The binder covers an exposed strand edge and the neighboring helices of its target, a DUF922 domain-containing protein from Segetibacter. All structures and binding effects here are computed from models, not measured.

Target sequence: MKTVLIIVILFITTAAHSQESIRWSGNQQLKWEDFLGRVNDTSRYDAECYAEIRYNYKIYSEGDFEFEVFANFDKNTSWSRRHKQSDDLLKHEQLHFDIAELFAQKLKREFDSYTYTASTYNTQIIDLFNQKKLEYQAMQRQYDEETNHSLNKAKQKQWDDFIYLELRKLRLSLQLAQNNKKDTGKAE

Starting minibinder, 66 residues: MSLELIEEIEKEFVAETERGPVLVRIVRRRFRDENGDEAMVVVDVEVRPVGSDEVLLREQTASLLR

Folding the sequences together gives this model.
């Protein structure tokens, strides 16, 4: 039952959300070929990375929450001016995606540690997600403001190093917490 | 920050399993933020045995757009 049911549900969910997206991976980088979106002719920028944070949870009739949270790159919305494509600009856009993953991992930590109420947990999860959205959007704005959209190379380097270190720290912390949770279980 | 529901689509179908048929209900909701931008998509999936109100599985997937 569970295996067949899980496969059917995962297929439906995947088809609805992921056909034109790339899930973040620490061992794979974006390429300009992934930017399939229509160029925004009114934008003063030469590229735009549309990265989104996604969550999924499942509740079986007898089990606990299983949370998955990750960043997705939206290929059909992300765009670039072909004649402006450069390695430096691509690295700048990659960090937008990396910031999305950082916040996905922050959100995973909050979801895993929150105390849910059986009658309102879905509202509680949505509220946590929306609150994290505010923090995420603020950092994305700060990143572009400080780097002047890739033109300030010194700030770009500082942001690259900062996000890389934060991602590494948080991913390790989540792995350790997940291992501990499996050992002790989590009650509703 | 408030979100405005701008679209809700519901689908239902029966799937066969080793333990009998189940009813799968899928609801997709799209939301707009206060700026008028599409801000969130939520997909809810509920599975229950045909003829029963016992829920075997609830799944929710959500994404922030932009």
């Amino acid at each position: 039952m569970k295996t067949v049911l899980i496969i059917v549900i995962l297929f439906i969910t995947t088809a609805a959300h992921s056909q034109e997206s790339i899930r973040w991976s620490g061992n794979q980088q974006l390429k300009w070929e992934d930017f399939l979106g229509r160029v925004n002719d009114t934008s003063r920028y030469d590229a735009e990375c549309y990265a989104e944070i996604r969550y999924n949870y499942k509740i079986y009739s007898e089990g606990d929450f299983e949370f998955e949270v990750f960043a997705n790159f939206d290929k059909n919305t992300s765009w670039s001016r072909r004649h402006k494509q450069s390695d430096d600009l691509l690295k700048h856009e990659q960090l937008h995606f990396d910031i999305a993953e950082l916040f996905a991992q922050k959100l995973k930590r909050e979801f895993d540690s929150y105390t849910y109420t059986a009658s309102t947990y879905n509202t509680q999860i949505i509220d946590l997600f929306n609150q994290k959205k505010l923090e995420y959007q603020a950092m994305q704005r700060q990143y572009d403001e400080e780097t002047n959209h890739s033109l300030n190379k010194a700030k770009q380097k500082q942001w690259d190093d900062f996000i890389y270190l934060e991602l590494r720290k948080l991913r390790l912390s989540l792995q350790l917490a997940q291992n501990n949770k499996k050992d002790t279980g989590k009650a509703e | 920050m408030s979100l405005e529901l701008i679209e809700e689509i519901e689908k239902e179908f029966v799937a066969e399993t080793e333990r009998g048929p189940v009813l799968v209900r899928i609801v997709r909701r799209r939301f707009r933020d206060e700026n008028g931008d599409e801000a969130m998509v939520v997909v809810d999936v509920e599975v229950r045995p045909v003829g029963s109100d016992e829920v075997l599985l609830r799944e929710q997937t959500a994404s922030l757009l932009r």

The binder's fourth strand and the loop after it pair with that edge, backbone to backbone, at target I53, Y55, Y57 and I59. Nearby, binder M40 rests against target I126 and F129, on a helix. Each candidate carries binder edits made on the parent, the best design so far.

How would binding shift if the binder took on F13V/R28Y?

Prediction: It would probably weaken. Binder F13, on the first strand, leans on target I12, while R28, on the second, has no lasting partner. Valine may be too short to reach I12, but the candidate cannot be placed reliably, so its contacts are unknown.

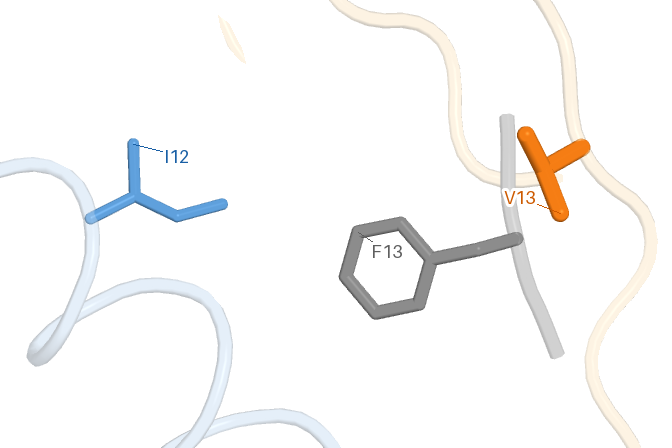
F13V beside target I12, with the old side chain gray, the new one orange and the target blue. The close-ups each come from a single predicted structure, whose polar contacts are dashed; the text goes by what most predictions agree on, which may be fewer bonds.

Does V55I/E59R bring about stronger binding than the parent's?

Prediction: No, binding is expected to weaken. Binder V55, in a loop, only grazes target S61, but E59 on the pairing strand hydrogen-bonds to target N56 and forms a salt bridge with K58. The new arrangement is uncertain, though arginine plausibly turns attraction to that lysine into repulsion.

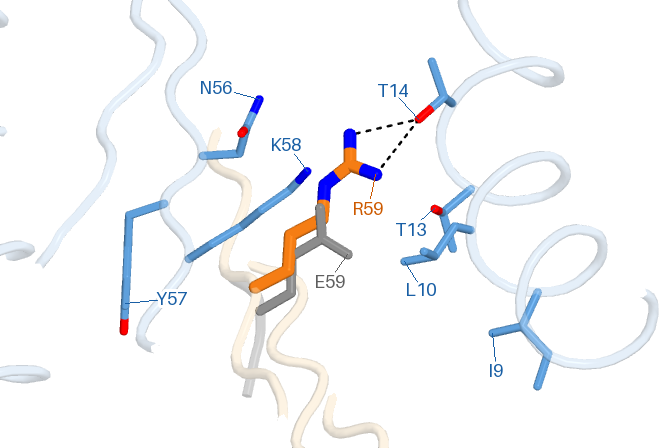
E59R with target N56, Y57 and K58.

Tighter or looser binding after R28F/S63A/R66E?

Prediction: Probably looser. Binder R28 has no steady contact, while S63 lies against target R54 and the terminal R66 against target Y50. Removing a hydroxyl and reversing a charge could disturb this end of the interface, but no dependable structure shows which edit matters.

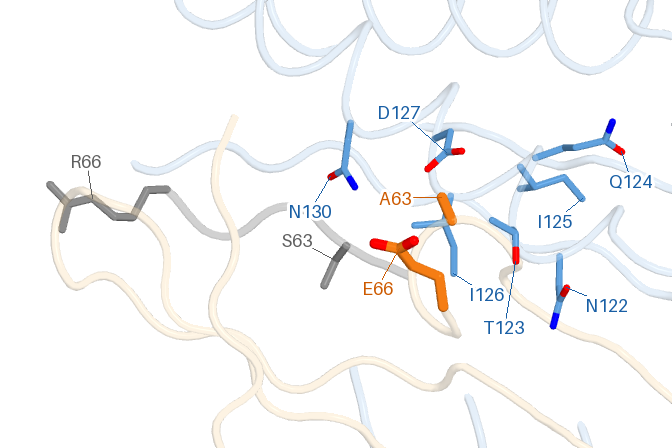
R66E and S63A laid onto the parent's pose, with target N122, I126 and N130.

What is M40T/A62L/L64F likely to do to binding?

Prediction: Likely diminish it. All three parent residues touch target F129, A62 from the pairing strand and the others from loops. Enlarging two neighbors may crowd that ring, while threonine offers less nonpolar surface than methionine. The candidate's own contacts are unresolved.

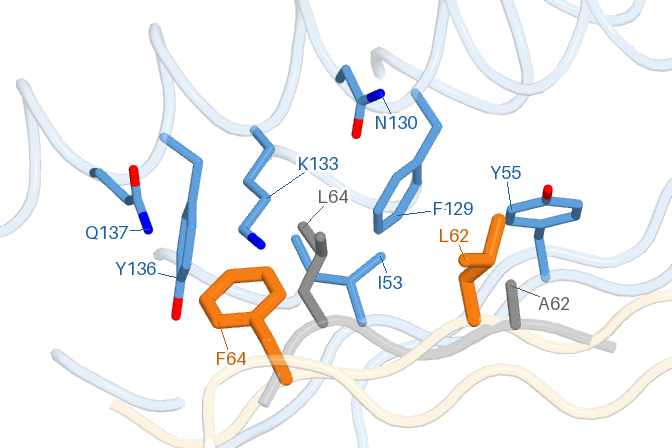
L64F and A62L among target I53, Y55, F129 and K133.

Is the V22I/A62L/L64E candidate worse at binding than the parent?

Prediction: Yes, it is modelled as worse, with no trustworthy placement. Binder V22, on the second strand, has no regular partner. A62L recurs, suggesting that leucine fits poorly against target Y55 and F129, although the charge introduced at binder position 64 prevents a clean comparison.

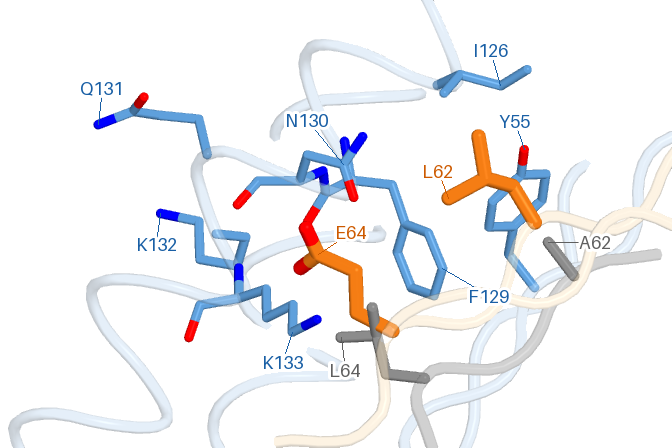
L64E and A62L overlaid on the parent's pose, with target Y55, F129 and K133.

Is binding enhanced by A39M/R58T?

Prediction: No, it is likely diminished. Binder A39, in a loop, brushes target K133, and R58 pairs with target I59 through its backbone. Threonine could make the same bond, and the new geometry is uncertain, so the contacts do not explain this result.

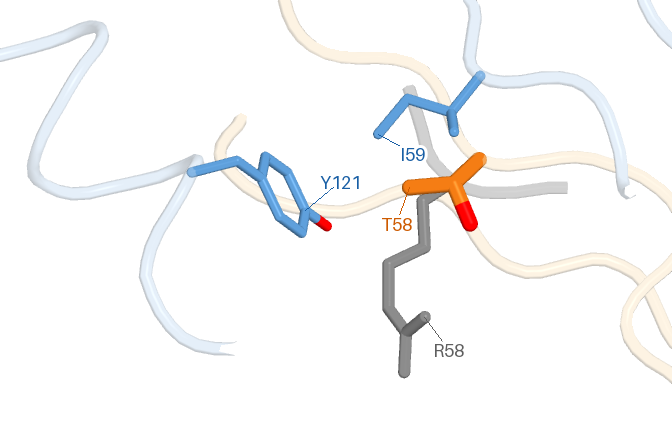
R58T with target I59 and Y121.

How would binding shift with M40L/A62G?

Prediction: It would probably strengthen, and this candidate becomes the parent. Binder L40 still meets target F129 but gives up I126. G62 keeps the backbone bond to target Y55 while losing alanine's packing against Y55 and F129, and binder S63 eases away from target R54. Lost contacts do not explain a gain. Less crowding around F129 is one possibility, and neither edit can be credited alone.

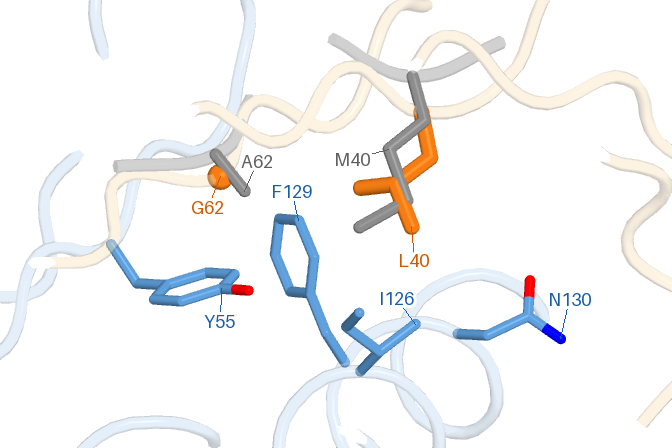
A62G and M40L with target Y55, I126, F129 and N130.

Does E59Q/T61H/L64N give stronger binding than this parent?

Prediction: No, computed binding weakens. In the parent, E59 and T61 both hydrogen-bond to target N56, and L64 nestles among target I53, F129, K133 and Y136. Glutamine cannot keep the salt bridge to target K58, and histidine may fit poorly beside N56. Without a reliable structure, the three effects remain entangled.

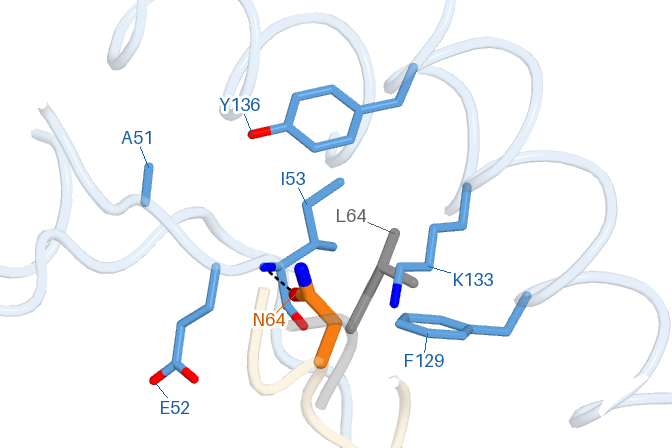
L64N with target I53, F129, K133 and Y136.

Tighter or looser after E59Q/S63F/L65R?

Prediction: Looser is expected. Binder S63 and L65 only skim the target around E52, so their larger replacements have little contact to lose, though they might clash. Where they settle is unclear. Loss of the charge facing target K58 is again a plausible cost.

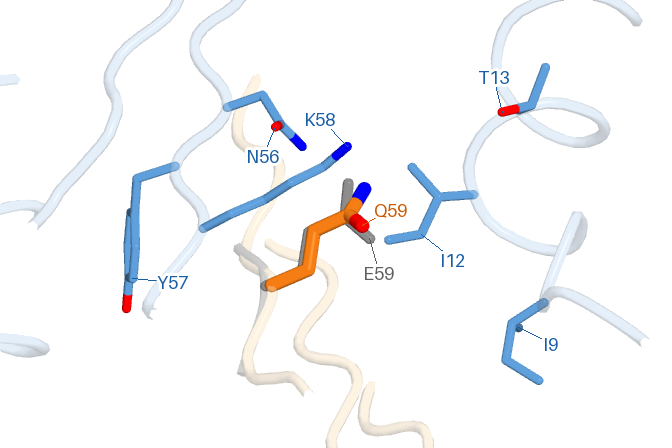
E59Q with target I12, N56 and K58.

What is R19N/E59Q likely to do to binding?

Prediction: Likely reduce it. Binder R19, in a loop, has no persistent target contact in this parent, which points more directly to E59Q. Glutamine keeps glutamate's size and can still hydrogen-bond, so the charge is probably what matters, although the bound arrangement is unresolved.

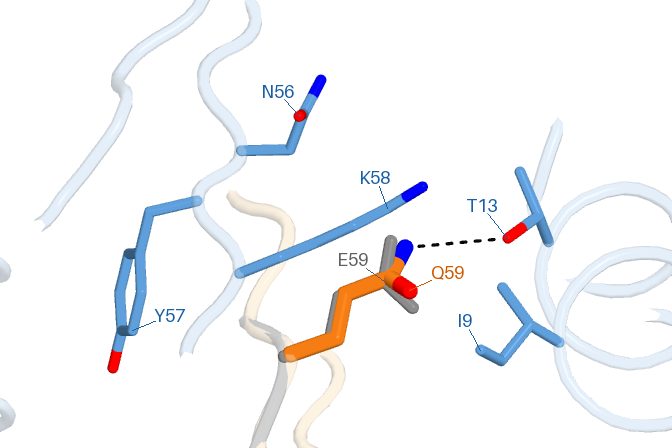
E59Q near target N56, Y57 and K58.

Is F13H/R29K/E54S worse at binding than the parent?

Prediction: Yes, probably worse. Binder R29 lightly meets target N122 and I126, and binder E54 just reaches target S61. The firmer contact is F13 against target I12, whose hydrocarbon side chain may suit polar histidine less well. No convincing placement is available to confirm this.

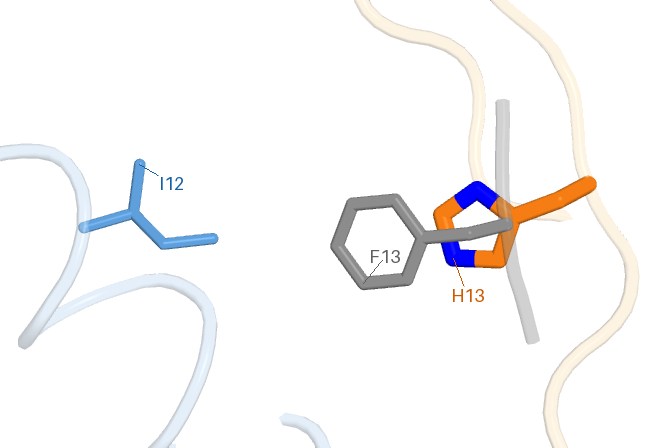
F13H beside target I12.

Is binding enhanced by L57F/S63N/L65Q?

Prediction: No, it is predicted to fall sharply. Binder L57, on the pairing strand, fits among target I9, K58 and Y60, whereas the other two positions make only glancing contact. A rigid aromatic ring may not fit leucine's space, though the new contacts cannot be established.

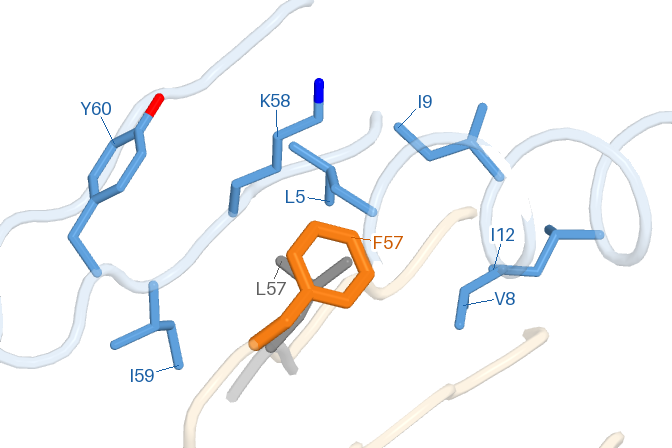
L57F among target I9, K58 and Y60.

How would binding shift if the binder took on Q60L/R66Y?

Prediction: It would likely weaken greatly. Binder Q60 lies against target Y55 and Y57 and hydrogen-bonds to Y55 and N122, linking the target's strand and helix. R66 hardly reaches target Y50 and A51. The candidate's position is uncertain, but leucine cannot form side-chain hydrogen bonds, making Q60L the likelier cause.

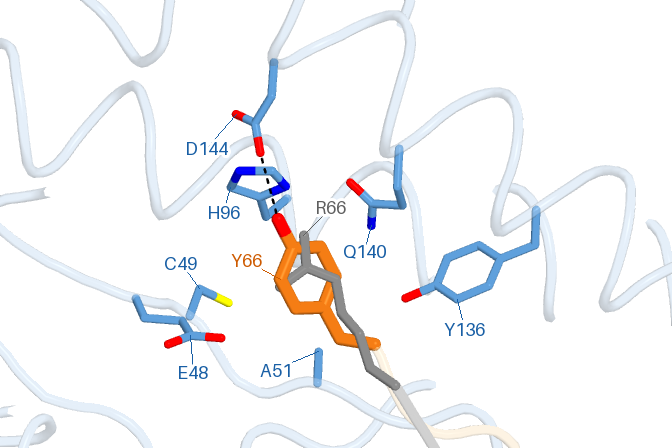
R66Y with target E48, A51, Y136 and Q140.

Does L57Y/L64I/R66L bring about stronger binding?

Prediction: No, modelled binding weakens. Another ring replaces binder L57 beside target I9, K58 and Y60, consistent with limited room there. Isoleucine also changes the shape facing target I53, and R66L removes a peripheral charge. With no settled placement, the cause stays open.

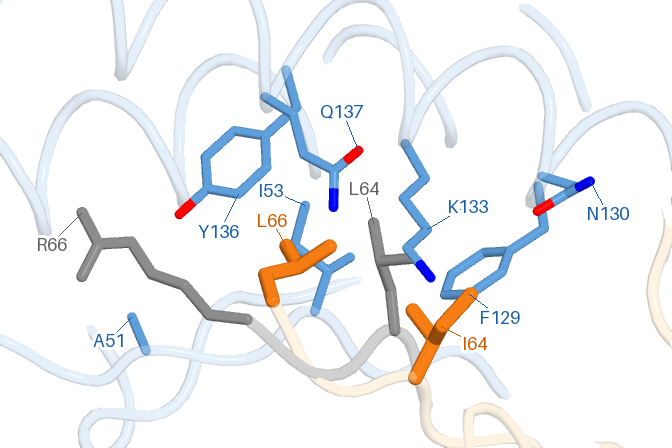
L64I and R66L with target A51, I53, F129 and Y136.

Tighter or looser binding after A39G/V42I/L64N?

Prediction: Much tighter in the model, and these edits are kept. Binder G39 loses a faint touch on target K133, and I42, on the third strand, stays against target I126 with a larger nonpolar side chain. N64 retains target K133 but gives up the backbone bond to I53 and the packing against I53, F129 and Y136. Elsewhere, binder E34 and D37 gain hydrogen bonds to target N130 and Q137 respectively, and L40 now meets N130. Glycine's flexibility may let this loop settle onto the helix, though no edit is isolated. L64N also appears in a candidate predicted to be weaker, so a group's outcome need not describe each member.

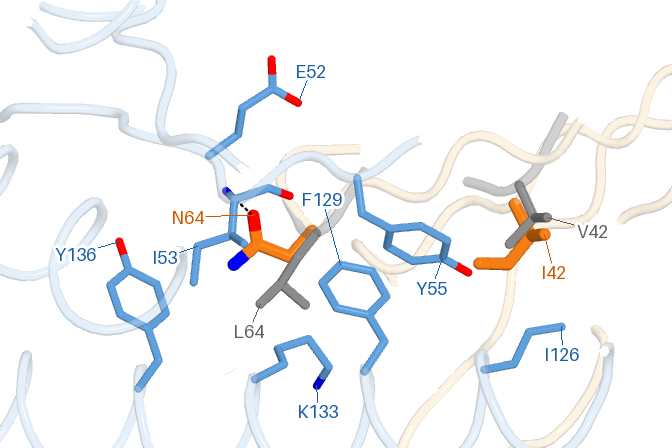
L64N and V42I with target I53, I126, F129 and K133.

The best design overall carries A39G/M40L/V42I/A62G/L64N. It is predicted to bind far better than the start, with a confidently modelled interface.

Final sequence: MSLELIEEIEKEFVAETERGPVLVRIVRRRFRDENGDEGLVIVDVEVRPVGSDEVLLREQTGSNLR

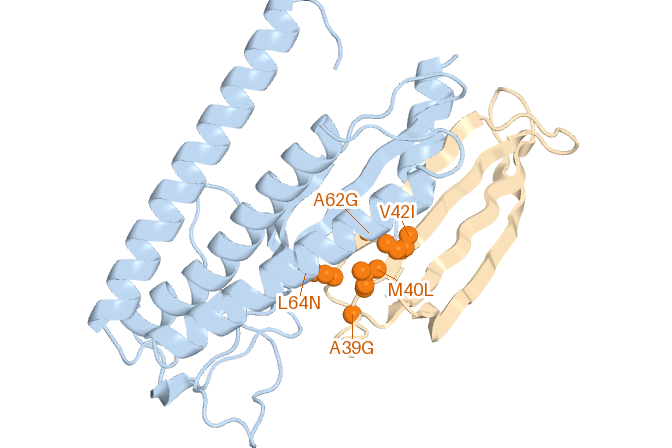
The final complex, with the target pale blue, the binder pale orange and side chains that differ from the start as orange spheres.

For this target, the predictions favor a binder strand whose backbone pairs with target Y55, Y57, I59 and S61. Along it they favor leucine at 57 against target I9, K58 and Y60, a negative charge at 59 for target K58, and hydrogen-bonding side chains at 60 and 61, glutamine for target Y55 and N122 and threonine for target N56. Binder F13 supplies nonpolar cover for target I12.

Against the helix bearing target I126 and F129, the favored combination is aliphatic side chains at binder 40 and 42, glycine at 39 and 62, and acidic loop residues reaching target N130, K133 and Q137. Binder position 64 can be polar in that setting. Because the edits come in groups, these preferences are inferences, but the predictions argue against aromatic rings at 57, loss of the charge at 59, a nonpolar residue at 60, bulk at 62, and a smaller or more polar residue at 13.